The target is sirohydrochlorin cobaltochelatase from Planctomycetota.

Target sequence, possibly a single domain: MPTALLLIAHGSRRPEANADLEFVATALRERGRYPIVRVSYLELAEPNIETGGAQCVGTGATDVILVPYFLSPGVHVAEDLTEARDTLGARFPGVRFVLAEPLGRHPLLVDVVEQRASESLGRR

Starting minibinder sequence: SIAELKDRVAKLEAMIKAVQELIAEIESSPDADDPESVQLASDSFATVSRYKREVRALKRLIARLEAQ

Predicted starting complex, target first:
């Protein structure tokens, strides 16, 4: 049992904006490489990171990877993510919580930018 | 070592307490009857049961080692 992915977005009062993270979570569940994939938000949407992490533990995770769905978090956001990891680790001392790198500066994002640009030219 | 096994037991007992507290939070929520909450509580009960079994096995091992 196993490693959970806890995806983290900033959160929005607009449910459609939060749906982007659910799309990613659904795709990851379909790939089946991680038995537990849950979503969470820094603010403005539920669950928050601590609740989402607790849900991963409840479902049976022994390792939880916190995956920031952010291009480039600012200093305060990066500190909040670190604090959430540490708080979860203190609450669940038998579970390893690992904070992954955010998405920014990933080569695959360059591909996404080029594809989005190409799609705009070929919308006809 | 017996010391390592006792440390493992302590961590598992802390985990049992923490997950039991999660179950209590789920069951006291206004949304406790939602299917997702029922499923999470059920999974969490199973998680507690697995930790309790591991604690029991480790305590028996420690008792055997201390009796040697």
């Amino acid at each position: 049992m196993p490693t959970a992915l806890l995806l983290i977005a900033h959160g929005s009062r607009r449910p459609e904006a939060n749906a982007d993270l659910e799309f990613v979570a659904t795709a990851l569940r379909e790939r089946g490489r991680y038995p537990i994939v849950r979503v969470s938000y820094l603010e403005l949407a539920e669950p928050n990171i601590e609740t989402g992490g607790a849900q991963c533990v409840g479902t049976g995770a022994t390792d939880v990877i916190l995956v920031p769905y952010f291009l480039s978090p600012g200093v305060h956001v990066a500190e909040d993510l670190t604090e959430a990891r540490d708080t979860l680790g203190a609450r669940f001392p038998g579970v390893r919580f690992v904070l992954a790198e955010p998405l920014g500066r990933h080569p695959l994002l360059v591909d996404v930018v080029e594809q989005r640009a190409s799609e705009s030219l070929g919308r006809r | 070592s017996i010391a390592e096994l006792k440390d493992r037991v302590a961590k598992l007992e802390a985990m049992i307490k923490a997950v039991q507290e999660l179950i209590a939070e789920i069951e006291s929520s206004p949304d406790a009857d939602d299917p997702e909450s029922v499923q999470l509580a059920s999974d969490s009960f199973a998680t507690v049961s697995r930790y309790k079994r591991e604690v029991r096995a480790l305590k028996r091992l420690i008792a055997r080692l201390e009796a040697q």

All structures and binding outcomes here are computed predictions, and none was measured experimentally.

## Mutant 1: E25R/L40V

The starting design was the first baseline. Its Glu25, in helix 1, formed a salt bridge with target Arg91, and its Leu40, in helix 2, lay against target Gln55. E25R/L40V gave a predicted loss. Arg25 hydrogen-bonded to target Thr51, and Val40 met target Thr59. Reversing the charge near Arg91 or shortening the leucine could each have been responsible.

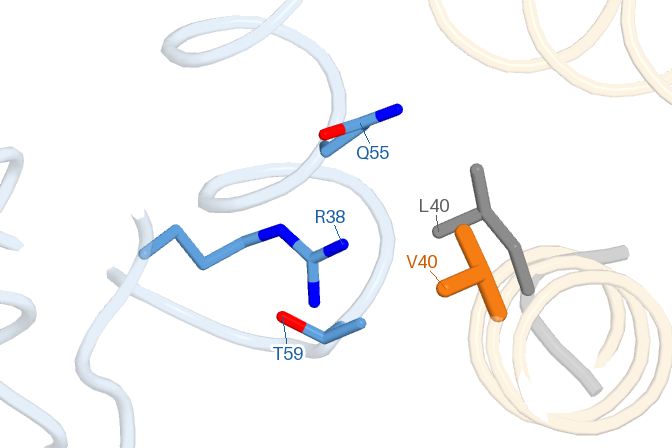
L40V near target Arg38, Gln55 and Thr59, with the old side chain gray, the new one orange and target residues blue. These views use one predicted model apiece and draw its polar contacts as dashes; the discussion ignores those that don't recur across predictions.

## Mutant 2: E25Q

E25Q removed the charge from the binder glutamate paired with target Arg91, keeping its size. The predicted effect was negative. Gln25 only grazed the arginine, suggesting that the salt bridge helped this baseline.

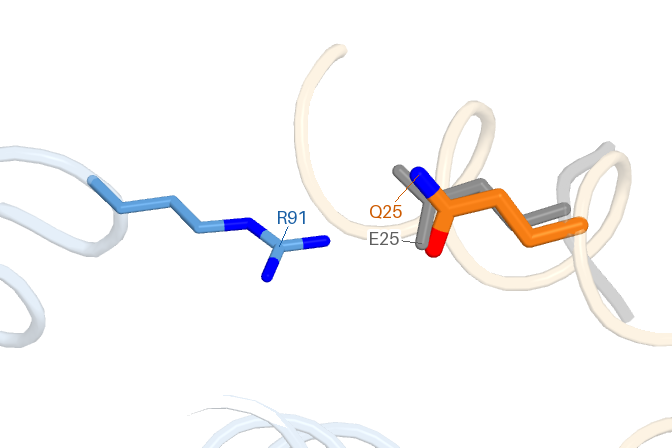
E25Q beside target Arg91.

## Mutant 3: L22I

Binder Leu22, in helix 1, rested on target Ala54 and was replaced by its isomer, isoleucine. A large predicted loss followed. Ile22 kept Ala54 and also reached target Phe92, so contacts alone did not explain the result. Isoleucine branches closer to the backbone and may have fitted less comfortably.

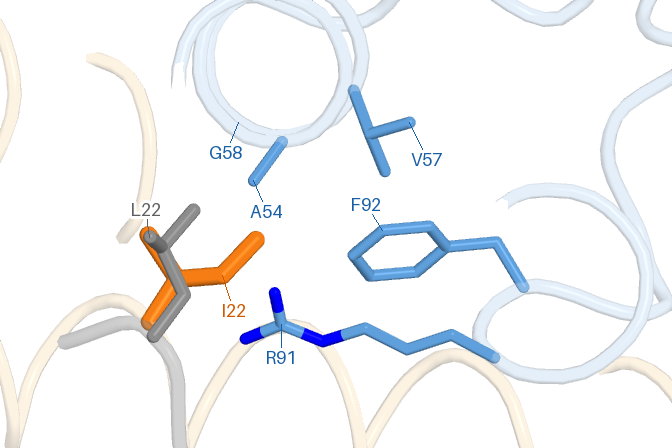
L22I among target Ala54, Val57, Gly58, Arg91 and Phe92.

## Mutant 4: L40A

L40A trimmed the binder leucine lying against target Gln55 to a methyl group. The predicted effect was strongly negative. Ala40 made no lasting contact, and binder Ser44 stopped packing against target Gly58. Leucine's reach probably helped seat this stretch of helix 2.

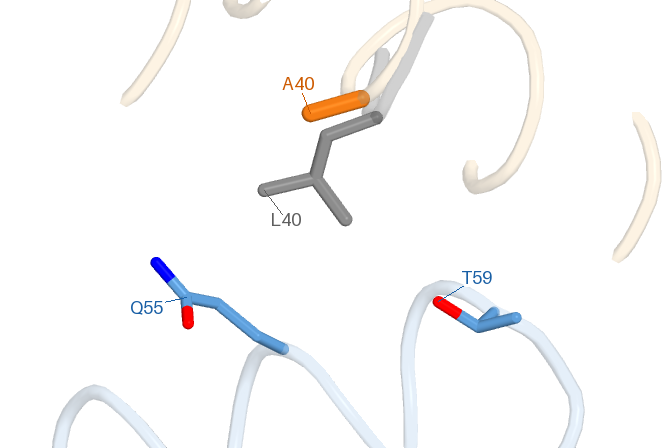
L40A near target Gln55 and Thr59.

## Mutant 5: V19A/L40V

These edits shortened binder Val19, which brushed target Val57 and Phe92 from helix 1, and Leu40, which met target Gln55. The predicted loss was large. The mutant could not be placed reliably on the target, so its contacts were unknown. Removing nonpolar bulk from both helices may have undermined the binding face, but neither edit was isolated.

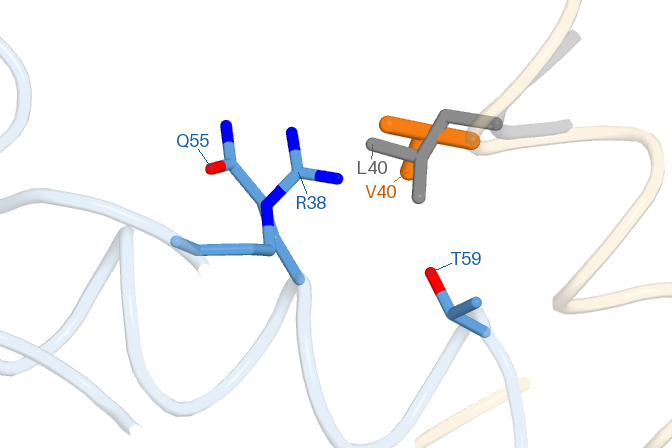
L40V near target Arg38, Gln55 and Thr59, with the mutant laid onto the earlier design's pose.

## Mutant 6: S44H

Binder Ser44, in helix 2, sat against target Gly58, their backbones joined by a hydrogen bond. S44H produced a large predicted loss. His44 kept those contacts and added a hydrogen bond to the Gly58 backbone, while binder Thr47 gained one to the backbone of target Gly60. Glycine lets a helix approach closely, and a ring may have crowded that approach despite the added bonds.

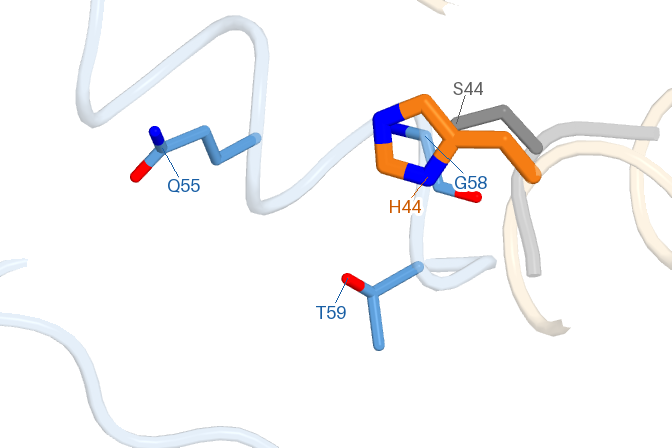
S44H near target Gln55, Gly58 and Thr59.

## Mutant 7: K17P/D33E

Neither binder Lys17, in helix 1, nor Asp33, in the loop, had a stable contact with the target. K17P/D33E brought a predicted gain, and both edits entered the baseline. The new residues also stayed clear, but binder Lys11 now lay against target Pro93. Proline usually kinks or destabilizes a helix and might have repositioned this one, though its effect could not be separated from that of D33E.

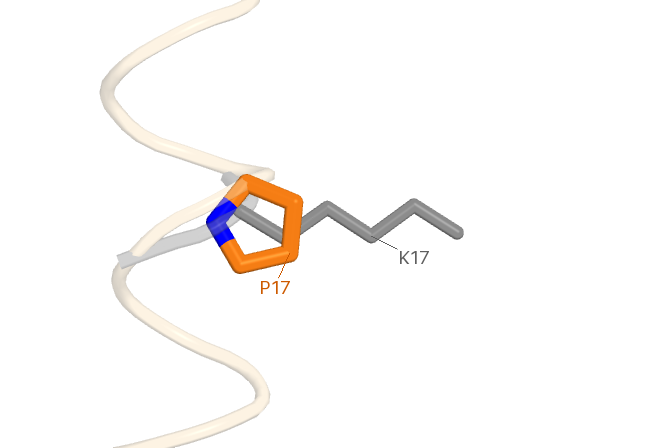
K17P, with no target residue close enough to be drawn.

## Mutant 8: M15L

Binder Met15, in helix 1, lay along the target loop at Phe92, Gly94 and Val95. With M15L, the predicted effect was sharply negative. Leu15 kept Phe92 and Val95 but lost Gly94. Binder Lys11 picked up that glycine, while Ala14 left target Pro93. Methionine's long, flexible chain probably followed the loop better than a branched one could.

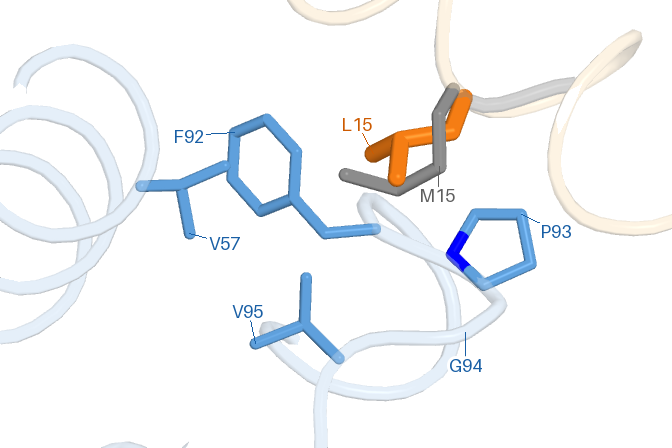
M15L beside target Val57, Phe92, Pro93, Gly94 and Val95.

## Mutant 9: E36Y

E36Y put an aromatic ring in place of binder Glu36, a helix 2 residue salt-bridged to target Arg38. The result was a predicted loss. Tyr36 found no lasting partner, so the edit apparently gave up a charge pair for nothing in return.

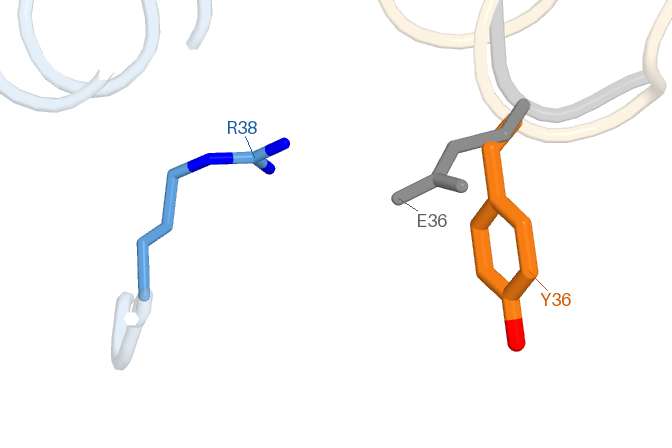
E36Y near target Arg38.

## Mutant 10: F45R

Binder Phe45, in helix 2, made no consistent contact with the target. The predicted effect of F45R was positive, and the edit was carried forward. Arg45 also stayed off the interface, while binder Lys11 gained target Gly94 and Met15 lost target Val95. These shifts offered no clear explanation. Arginine may have suited a solvent-exposed site better than phenylalanine.

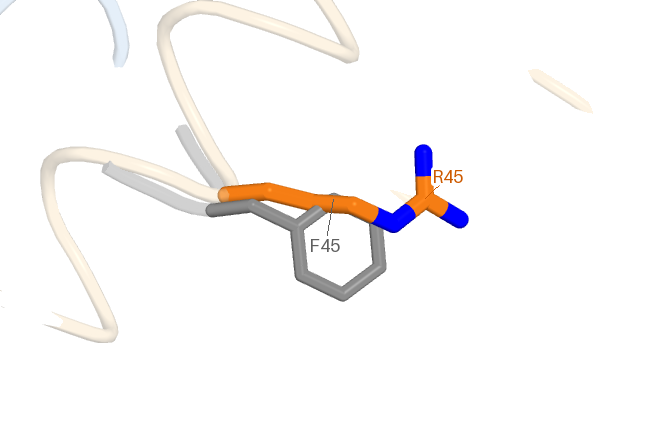
F45R, with no target residue near enough to be drawn.

## Mutant 11: A46S

A46S added a hydroxyl to binder Ala46, a helix 2 residue without a regular target partner. The predicted effect was neutral, and the edit was not kept. Ser46 made no lasting contact either, consistent with a small change outside the interface.

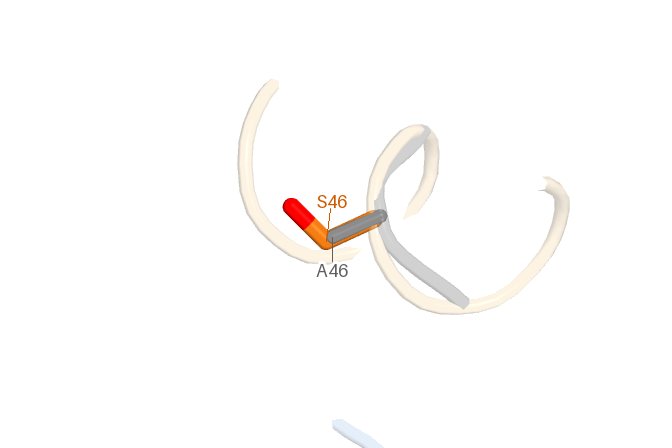
A46S, with no target residue within drawing range.

## Mutant 12: E25Q

E25Q was tried on the baseline carrying K17P/D33E/F45R, where binder Glu25 only skimmed target Arg91. It gave a predicted gain and joined the baseline. Gln25 had no stable target contact, and in this design binder Glu21 formed the salt bridge with Arg91. Unlike in mutant 2, the edit had no bridge to break, and it may have eased repulsion between glutamates one helical turn apart.

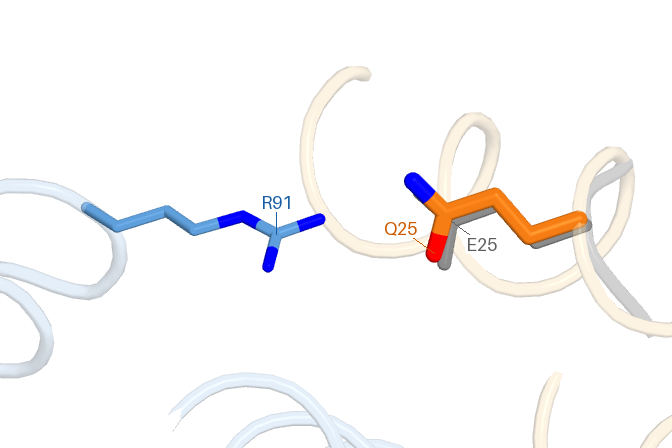
E25Q near target Arg91.

## Mutant 13: A18V/T47Q

Binder Ala18, in helix 1, rested on target Phe92, and Thr47, in helix 2, hydrogen-bonded to the backbone of target Gly58. Enlarging both with A18V/T47Q caused a large predicted loss. Val18 touched Phe92 and Arg91, but Gln47 lost the hydrogen bond and only brushed target Val57 and Gly60. Binder Leu40 and Ser44 gained contacts with Gly58, while Lys11, Ala14 and Glu21 lost their links to target Gly94, Pro93 and Arg91, respectively. Added bulk at either site may have shifted the binder.

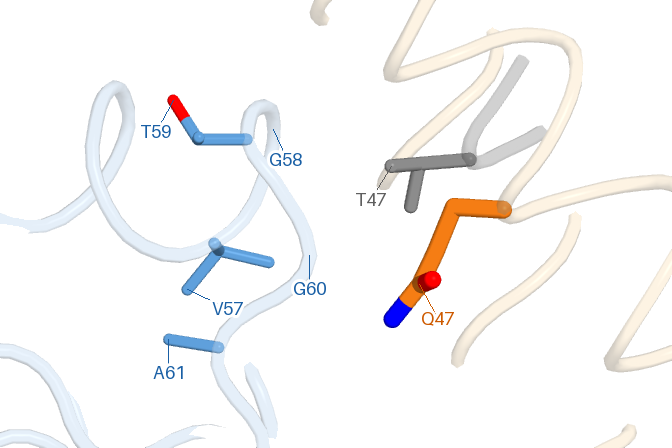
T47Q near target Val57, Gly58, Thr59, Gly60 and Ala61.

## Mutant 14: S44T

S44T added a methyl group to the binder serine nestled against target Gly58. The predicted effect was strongly negative. Thr44 still touched Gly58, but contacts along helix 1 rearranged. Binder Met15 and Val19 gained target Val95 and Phe92, while Lys11, Glu21 and Leu22 lost target Gly94, Arg91 and Gln55, respectively. Together with S44H, this suggested little room for anything larger than serine.

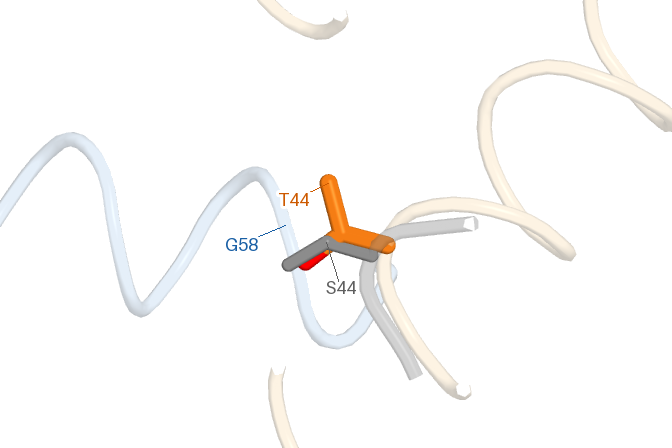
S44T beside target Gly58.

## Mutant 15: L22Y

Binder Leu22, now against both Ala54 and Gln55 of the target, became tyrosine. This edit registered a predicted loss. Tyr22 kept both partners, and new contacts included binder Gln25 with target Arg91 and binder Glu36 with target Arg38. However, the Glu21 salt bridge disappeared, along with binder Lys11's contact with target Gly94 and binder Asp43's with target Thr59. As with L22I, the site seemed to prefer leucine's shape.

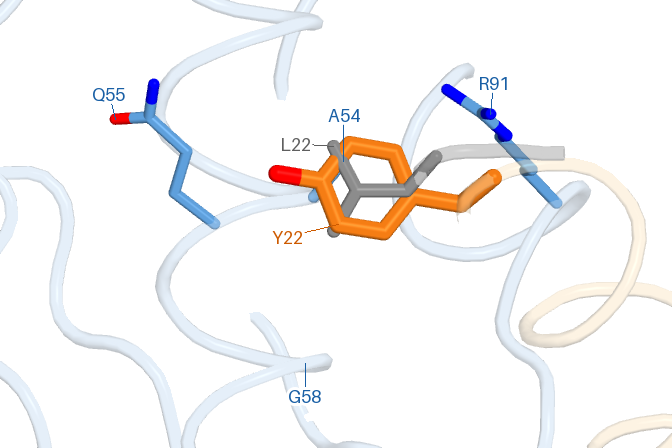
L22Y near target Ala54, Gln55, Gly58 and Arg91.

## Mutant 16: A3E/V38E

Binder Ala3, in helix 1, and Val38, in helix 2, both lacked lasting target contacts. The predicted effect of A3E/V38E was negligible, and the baseline stayed as it was. Neither glutamate engaged the target, which probably explained why the added charge mattered so little.

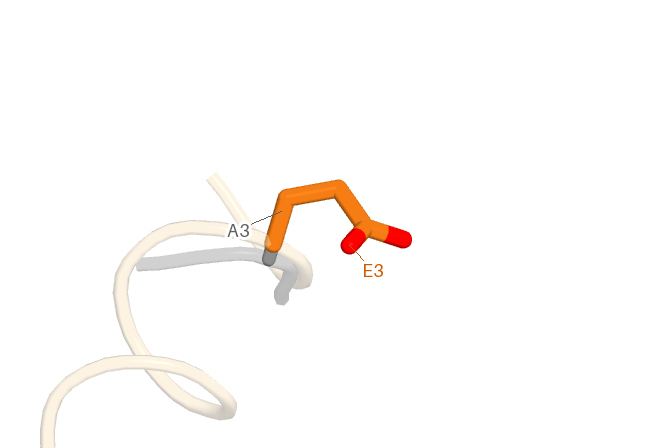
A3E, with no target residue close enough to be shown.

## Mutant 17: Y51N

Binder Tyr51, in helix 2, lightly touched target Val57 and Val95. Y51N led to a large predicted loss. Asn51 made no stable contact. Binder Met15 traded target Pro93 for Val95, Lys11 left target Gly94, and the salt bridge from Glu21 to target Arg91 broke. The ring may have supported helix 1's placement more than its faint target contacts implied.

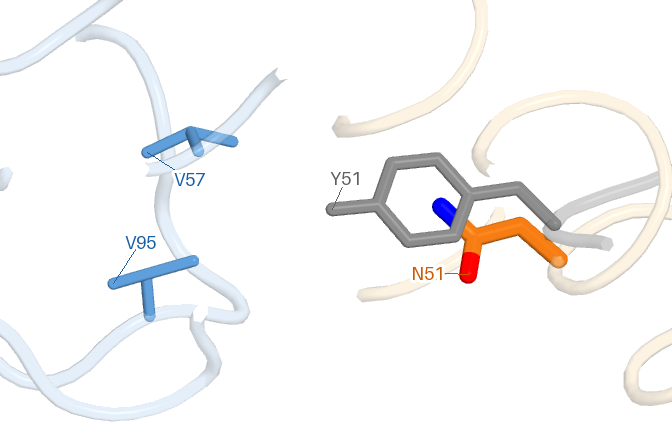
Y51N near target Val57 and Val95.

## The best design and what the target favors

Mutant 12, carrying K17P/E25Q/D33E/F45R, was the best overall, with a confidently modelled interface and a large predicted gain over the start. None of its edited residues touched the target consistently, so their effects were probably indirect.

Final sequence: SIAELKDRVAKLEAMIPAVQELIAQIESSPDAEDPESVQLASDSRATVSRYKREVRALKRLIARLEAQ

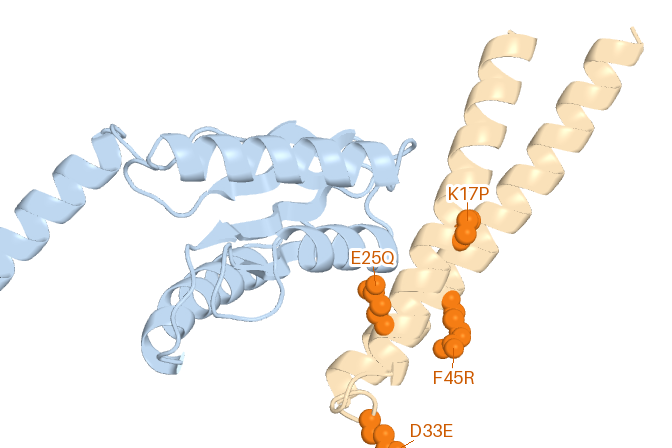
The final complex, with the target pale blue, the binder pale orange and side chains that differ from the start as orange spheres.

On helix 1, the predictions favored a mostly nonpolar face against the target's Phe92–Gly94 loop, with flexible Met15 at its center, flanked by Lys11 and the small Ala14 and Ala18. They preferred leucine at binder position 22, against target Ala54 and Gln55. An acid paired with target Arg91 also appeared useful, a role held first by Glu25 and later by Glu21.

On helix 2, they favored Leu40's reach toward target Gln55, a small Ser44 against target Gly58, and Tyr51's ring beside target Val57 and Val95. Binder Glu36 was preferred to tyrosine near target Arg38. Binder Thr47 supplied a hydrogen bond to the Gly58 backbone and Asp43 lay against target Thr59, though neither was edited alone.

The predictions argued against enlarging binder position 44, shrinking 40 or 51, putting leucine at 15 or isoleucine or tyrosine at 22, and removing an acid while it was paired with a target arginine. They favored preserving the close fit of the existing side chains, since added contacts often failed to make up for a changed shape.